The target is a DUF5615 family PIN-like protein from Cytophagales.

Target sequence: MTIVTKDSDFSDRILLSVPPPKIIHIRIGNVSMRDFHALISSVWEDILTLSKEYKLVIVFKDRLEAVN

Starting minibinder sequence: SAREALKEALRNILRAVRSDKDLRRQVEANGFPADLSEKEIERLAEEFVESVPEDLFEKLARLAQKAYRKYKNGDSLPLLIFALFVLAVVRMNQ

Predicted complex (target, then binder):
């Protein structure tokens, strides 16, 4: 289940399920929409690349983590 | 303009989601409706773009256009992930 809100710990957690069942989990904390777009666009290609190799990609404000 | 280029790319992405059985299934599995009217597609594209800082329109338009090109070449993952981000962002703003 994806829990998406704008202004709380849960509001800045986006969890996407993509095939094969893989998860992209965004955990960047409370950030402005401006900072959210800036971060996601800057690491976009890295998210795609890691998602092809790993079951779970976690996006933090300052790093990506990838776990099988 | 870069804003209109992004909107057009988003509309094409959402139309692809609507018309592709596997993409529709994956979007619905994430809890989003995929049977979108043209009116809904226009609304989603506009709401997403309203959330985007002006200095990122060009970059996001290029990423969306690349995702669409990859989809047309048989790699649907970038388009699917882009669509899910768009839908998640719009939902966050509701």
């Amino acid at each position: 289940m994806t829990i998406v809100t704008k202004d709380s710990d849960f509001s800045d957690r986006i969890l996407l399920s993509v095939p094969p069942p893989k998860i992209i989990h965004i955990r960047i904390g409370n950030v402005s929409m401006r900072d959210f777009h800036a971060l996601i666009s800057s690491v976009w290609e890295d998210i795609l690349t890691l998602s092809k190799e790993y079951k779970l990609v976690i996006v933090f404000k300052d790093r990506l983590e990838a776990v099988n | 303009s870069a804003r209109e280029a992004l909107k057009e790319a988003l509309r094409n992405i959402l139309r692809a989601v609507r018309s592709d059985k596997d993409l529709r299934r994956q979007v619905e599995a994430n809890g989003f409706p995929a049977d979108l009217s043209e009116k809904e597609i226009e609304r989603l594209a506009e709401e997403f773009v309203e959330s985007v800082p002006e200095d990122l329109f060009e970059k996001l338009a290029r990423l969306a256009q690349k995702a669409y090109r990859k989809y047309k070449n048989g790699d649907s993952l970038p388009l699917l992930i882009f669509a899910l981000f768009v839908l998640a962002v719009v939902r966050m703003n509701q």

All structures and outcomes here are computed, with each edit's effect inferred from a predicted complex rather than measured.

Q: What do Lys59Ala and Leu60Phe do in the binder's fourth helix? Lys59 rests against target Ser41 and hydrogen-bonds to its backbone, while Leu60 only grazes target His37 and Ser41.

A: The pair is predicted to diminish binding and is dropped. The binder sits differently, with Ala59 meeting target His37 and Phe60 lying against Met33, Phe36 and His37. The new contacts apparently do not make up for the old arrangement.

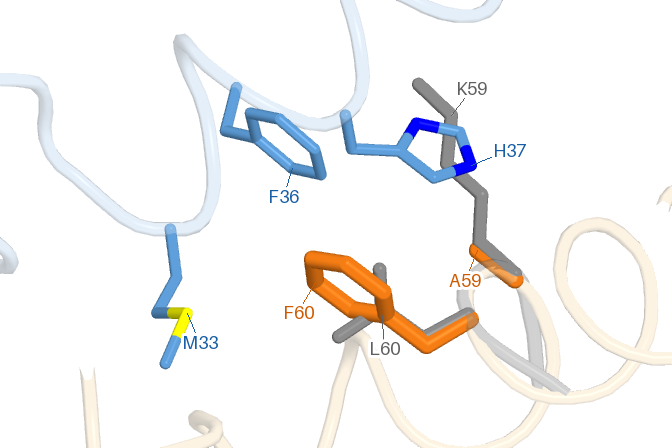
Leu60Phe and Lys59Ala near target Met33, Phe36 and His37, with the old binder overlaid on the new pose, old side chains gray, new ones orange and target residues blue. These views use one predicted model apiece and draw its polar contacts as dashes; the text follows the consensus of the predictions, so the two can differ.

Q: What about Asn30Glu with Asn93Ser? Asn30, in the second helix, hydrogen-bonds to the backbone of target Ser17, and Asn93, in the fifth, brushes target Met33.

A: This mutant is predicted to diminish binding sharply, and the binder has no reliable placement. Glutamate cannot donate a hydrogen bond as asparagine does, which may matter, though either edit could be responsible.

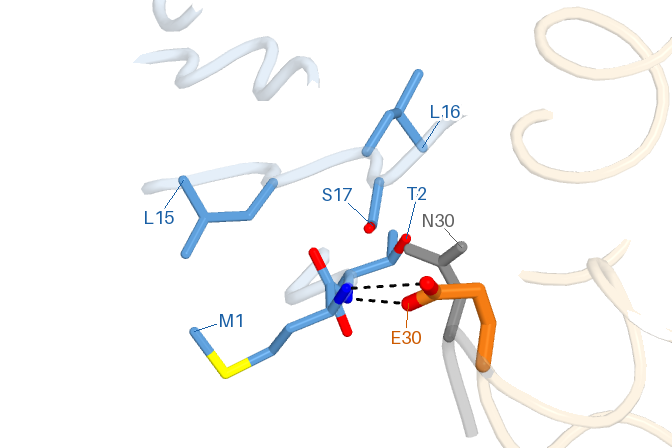
Asn30Glu beside target Leu15, Leu16 and Ser17.

Q: Leu77, in the fifth helix, lies against target Val18 and Lys52. How does Leu77Lys fare?

A: A large drop in binding is predicted, with no dependable complex to inspect. The edit probably gives up a hydrophobic contact with Val18 while bringing a positive charge close to the target's own Lys52.

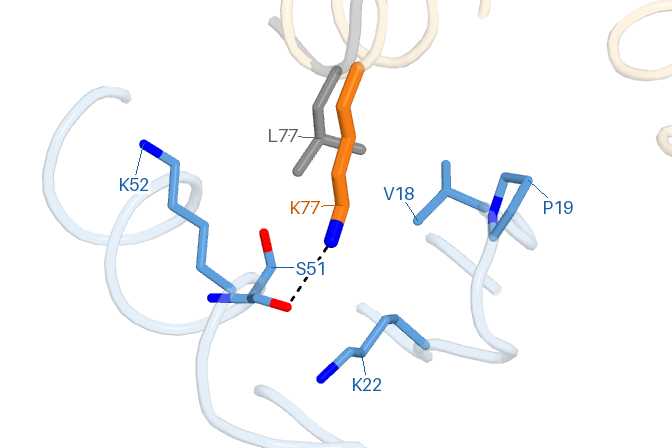
Leu77Lys near target Val18, Pro19 and Lys52.

Q: What follows from Lys66Phe and Met92Phe? Lys66, in the fourth helix, forms a salt bridge with target Glu45, and Met92, in the fifth, touches target Ile14 and Met33.

A: Together they are predicted to diminish binding greatly, leaving the pose uncertain. One edit removes a charge pair and the other puts a rigid ring in place of a flexible chain, so either might be costly.

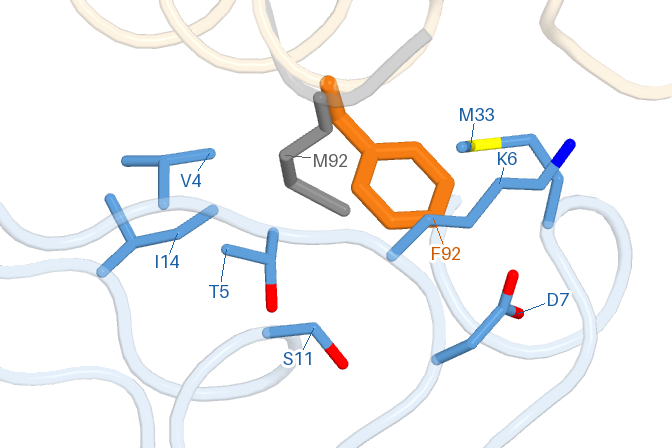
Met92Phe, overlaid on the earlier pose, near target Ile14 and Met33.

Q: Asn12, in the first helix, has no steady contact with the target. What does Asn12Pro do?

A: It is predicted to diminish binding severely, and no trustworthy pose emerges. Proline lacks the backbone NH that a helix needs for hydrogen bonding, so the damage is probably to the binder's own fold.

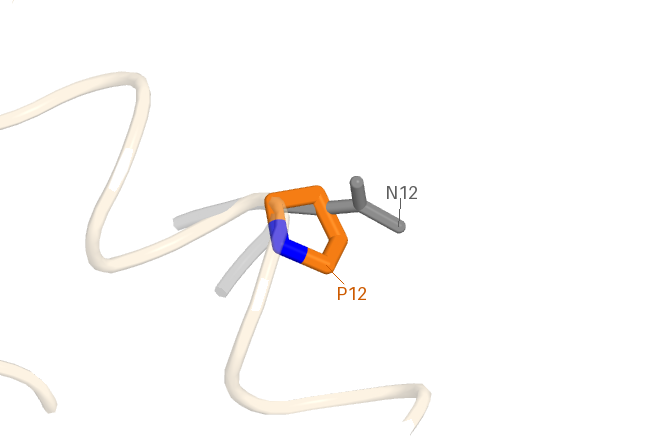
Asn12Pro, with no target residue close enough to draw.

Q: Asp55, in the fourth helix, makes a salt bridge with target Arg34. What happens with Asp55Trp?

A: Predicted binding falls steeply, and the binder's position becomes unclear. A bulky, neutral ring likely makes a poor substitute for a small acidic group facing arginine.

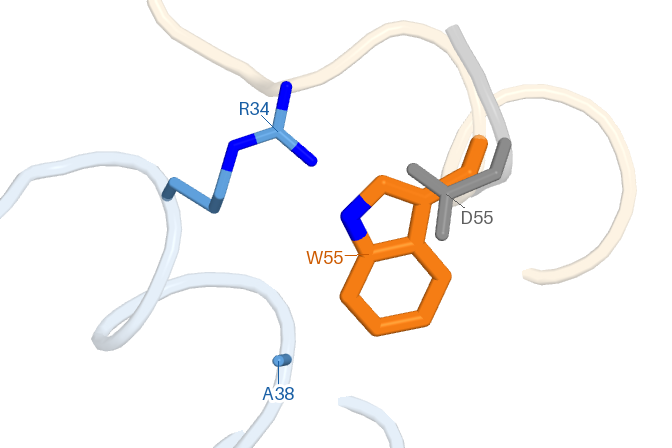
Asp55Trp, overlaid on the earlier pose, beside target Arg34 and Ala38.

Q: Ala88, in the fifth helix, sits against Ile14 on a target strand. What does Ala88Phe bring?

A: The edit is predicted to boost binding and gives the best design so far. Phe88 itself only skims target Phe10, while binder Val89 gains contact with target His37 and binder Asn30 slips off target Ser17. The ring may subtly reseat the helix, but its own contacts do not explain the gain.

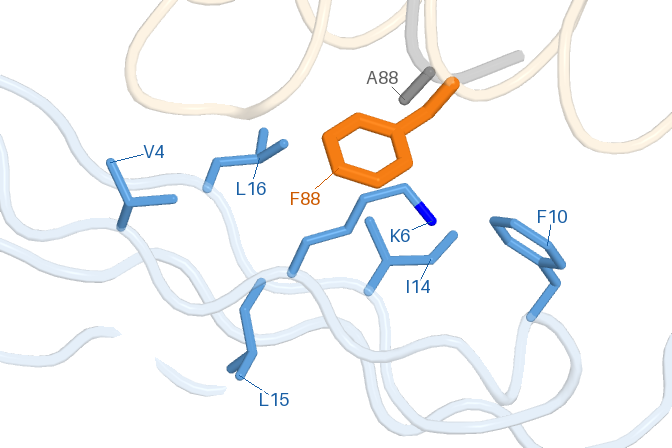
Ala88Phe near target Lys6, Phe10 and Ile14.

Q: With Phe88 in place, what do Pro53Trp and Val89Met do? Pro53, in a loop, touches target Arg34 and His37, and Val89 touches target Met33, Phe36 and His37.

A: They are predicted to diminish binding and are not kept. Met89 has the same partners as valine, and Trp53 lies against target Arg34 and hydrogen-bonds to its backbone. However, binder Asp55 loses its salt bridge and binder Ser51 its backbone hydrogen bond to target His37, losses that may outweigh the gains.

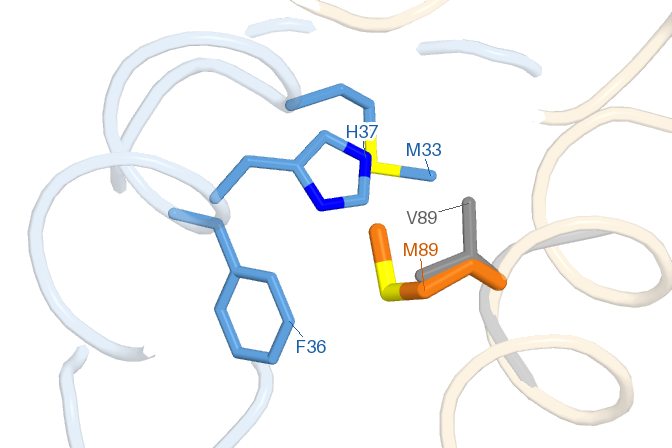
Val89Met facing target Met33, Phe36 and His37.

Q: How do Asn30Met and Lys59Asn compare with the best design so far? Here Asn30 lightly touches target Thr2, Val4, Leu15 and Leu16, and Lys59 rests on target Ser41.

A: The mutant is predicted to diminish binding markedly and yields no credible pose. Losing the polar amide at position 30 could be the cause, as could shortening the side chain that reaches Ser41.

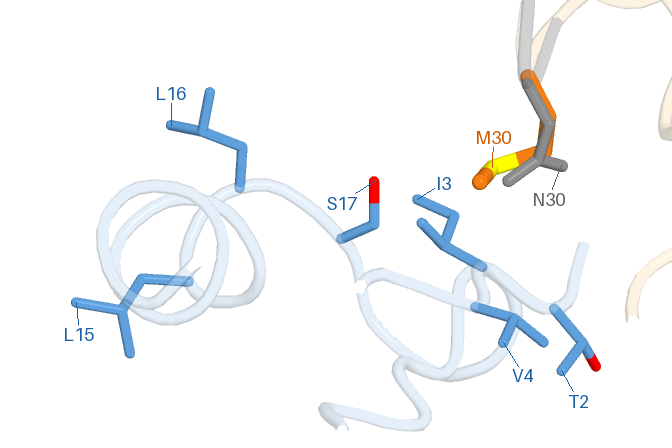
Asn30Met near target Thr2, Val4, Leu15 and Leu16.

Q: What of Gln26Leu with Leu56Tyr? Gln26, in the second helix, grazes target Met1, Thr2, Ser17 and Val18, while Leu56, in the fourth, lies against target His37 and Ala38.

A: Predicted binding is essentially unchanged, and neither edit is adopted. Leu26 settles on target Pro19 and Tyr56 keeps Ala38, but both Tyr56 and binder Val89 are out of contact with target His37. Gains and losses may simply cancel.

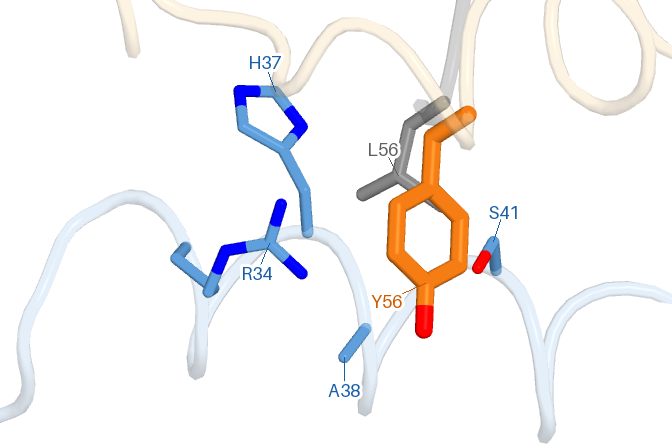
Leu56Tyr near target His37 and Ala38.

Q: Arg91, in the fifth helix, makes no lasting contact with the target. What is the effect of Arg91Tyr?

A: It is predicted to diminish binding, so arginine stays. Tyr91 finds no steady partner either, and binder Val89 loses touch with target His37. Any effect seems indirect, and the contacts leave it largely unexplained.

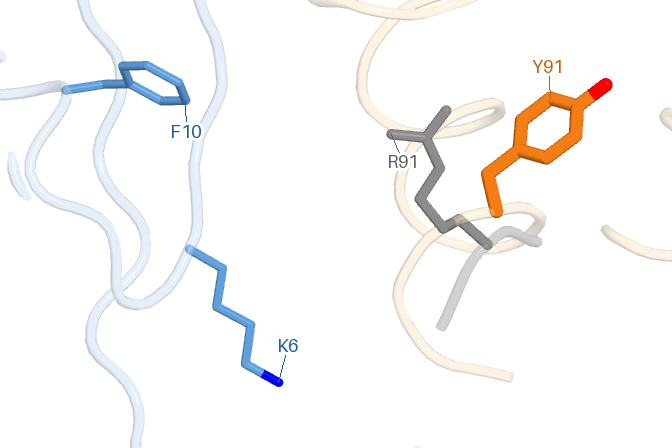
Arg91Tyr with target Lys6 and Phe10.

Q: What comes of Ala29Ile and Ser51Ile? Ala29, in the second helix, just reaches target Thr2. Ser51, in the third, touches target Met33 and hydrogen-bonds to His37 through both side chain and backbone.

A: The pair is predicted to diminish binding heavily, with no well-defined pose. Isoleucine cannot reproduce the serine hydroxyl's hydrogen bond, and its branched bulk may crowd either site.

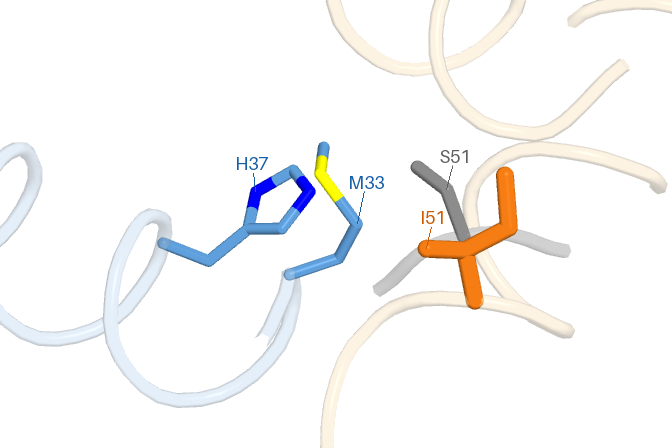
Ser51Ile beside target Met33 and His37.

Q: What do Ser76Pro and Phe85Tyr do in the fifth helix? Ser76 has no regular target partner, while Phe85 nestles against target Ile26, Ile40 and Trp44.

A: They are predicted to boost binding, and both join Phe88 in the best design so far. Tyr85 lies against target Phe36, His37 and Ile40 and hydrogen-bonds to His37, plausibly adding a polar anchor to aromatic packing. Pro76 has no steady target contact but sits at the helix's start, where proline is often comfortable, so it may also contribute.

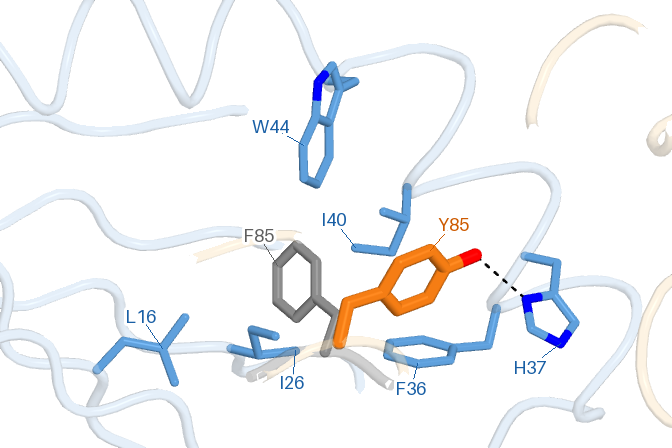
Phe85Tyr among target Ile26, Phe36, His37, Ile40 and Trp44.

Q: From there, what about Tyr85Phe with Phe88Gln? Tyr85 has the contacts just described, and Phe88 now rests on target Lys6 and Ile14.

A: This mutant is predicted to diminish binding substantially and is discarded. The pose shifts, with Phe85 against target Ile26, Ile40, Trp44 and Ile47, and Gln88 against Ile26. Losing Tyr85's hydrogen bond and position 88's hold on the Ile14 strand could both matter.

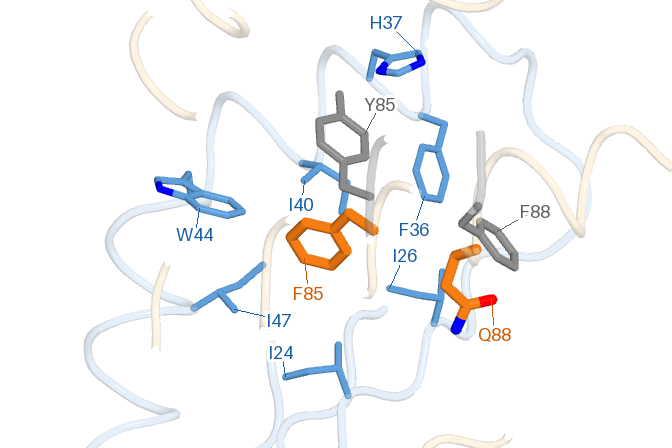
Tyr85Phe and Phe88Gln near target Ile26, His37, Ile40 and Trp44.

Q: How do Asn30Tyr and Pro78Asp perform? Asn30 now touches target Ile3 and hydrogen-bonds to the backbone of Thr2 and Val4, while Pro78, in the fifth helix, rests on target Leu48.

A: A large loss of binding is predicted. Tyr30 hydrogen-bonds to the backbone of target Lys22 instead, and binder Gln26 and Leu63 lose their contacts with target Met1 and Ser41. Asp78 still meets Leu48, but a charge probably suits that hydrophobic neighbor poorly. The two effects cannot be separated.

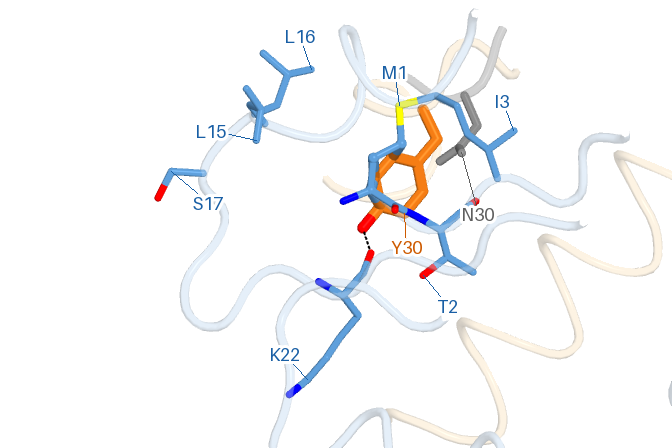
Asn30Tyr near target Thr2, Ile3 and Lys22.

Q: What happens with Leu60Tyr and Phe88Arg? Leu60 makes only glancing contact with target His37 and Ser41, and Phe88 lies against target Lys6 and Ile14.

A: The combination is predicted to boost binding and becomes the best design so far. Tyr60 presses on target His37 and Ser41 and hydrogen-bonds to His37, as binder Tyr85 moves off that histidine and onto target Ile26. Arg88 keeps Ile14 and hydrogen-bonds to the backbone of target Leu15. Each new side chain combines packing with a polar bond, which likely helps, though neither is tested alone.

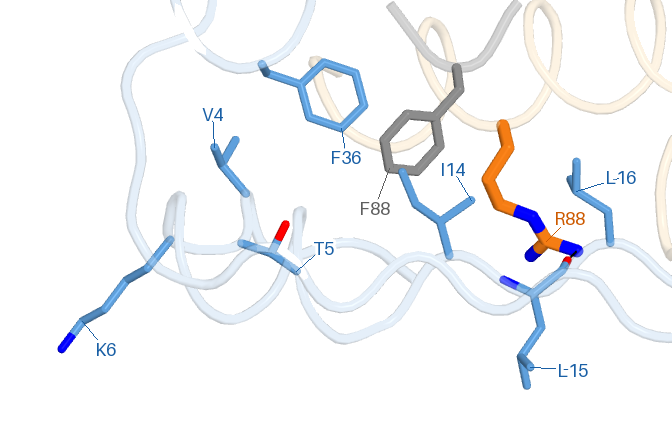
Phe88Arg beside target Lys6, Ile14 and Leu15.

Q: What do Ser51Arg and Tyr85Lys do to that design? Ser51 hydrogen-bonds to target His37, and Tyr85 sits among target Ile26, Phe36, Ile40 and Trp44.

A: They are predicted to diminish binding drastically, and no convincing pose forms. Lysine would bring a charge into a hydrophobic patch, and arginine may be too large for the serine's place.

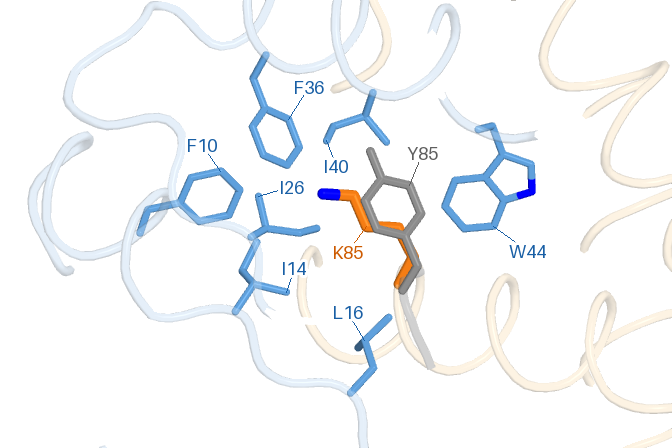
Tyr85Lys, overlaid on the earlier pose, among target Ile26, Phe36, Ile40 and Trp44.

The best design overall carries Leu60Tyr, Ser76Pro, Phe85Tyr and Ala88Arg. It has a confidently modelled interface and is predicted to bind far better than the starting design.

Final sequence: SAREALKEALRNILRAVRSDKDLRRQVEANGFPADLSEKEIERLAEEFVESVPEDLFEKYARLAQKAYRKYKNGDPLPLLIFALYVLRVVRMNQ

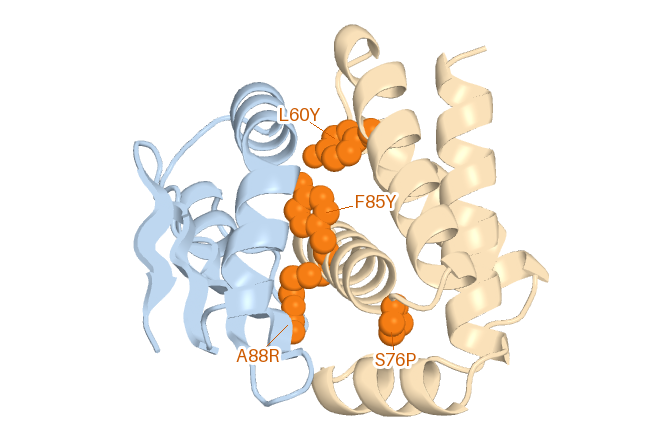
The whole final complex, with the target pale blue, the binder pale orange and side chains that differ from the start as orange spheres.

The predictions favor a fifth helix that covers the target's hydrophobic surface: binder Leu77 on target Val18, Ile81 on Ile24, Trp44 and Leu48, Tyr85 on Ile26, Phe36, Ile40 and Trp44, and Met92 on Phe10 and Ile14. At binder position 88 they favor a large side chain, with arginine both lying along target Ile14 and bonding to the Leu15 backbone.

Around that core, they favor hydrogen bonds to target His37 from a small Ser51 and an aromatic Tyr60, an acidic Asp55 facing target Arg34, and a basic Lys66 facing target Glu45. Asn30 and Lys59 also seem worth keeping. Of these polar positions, only Asp55 is tested alone, so the others are less certain.

The predictions argue against charges on the hydrophobic face at binder positions 77, 78 and 85, bulky side chains at 51 and 55, and proline in the middle of a helix, even far from the target.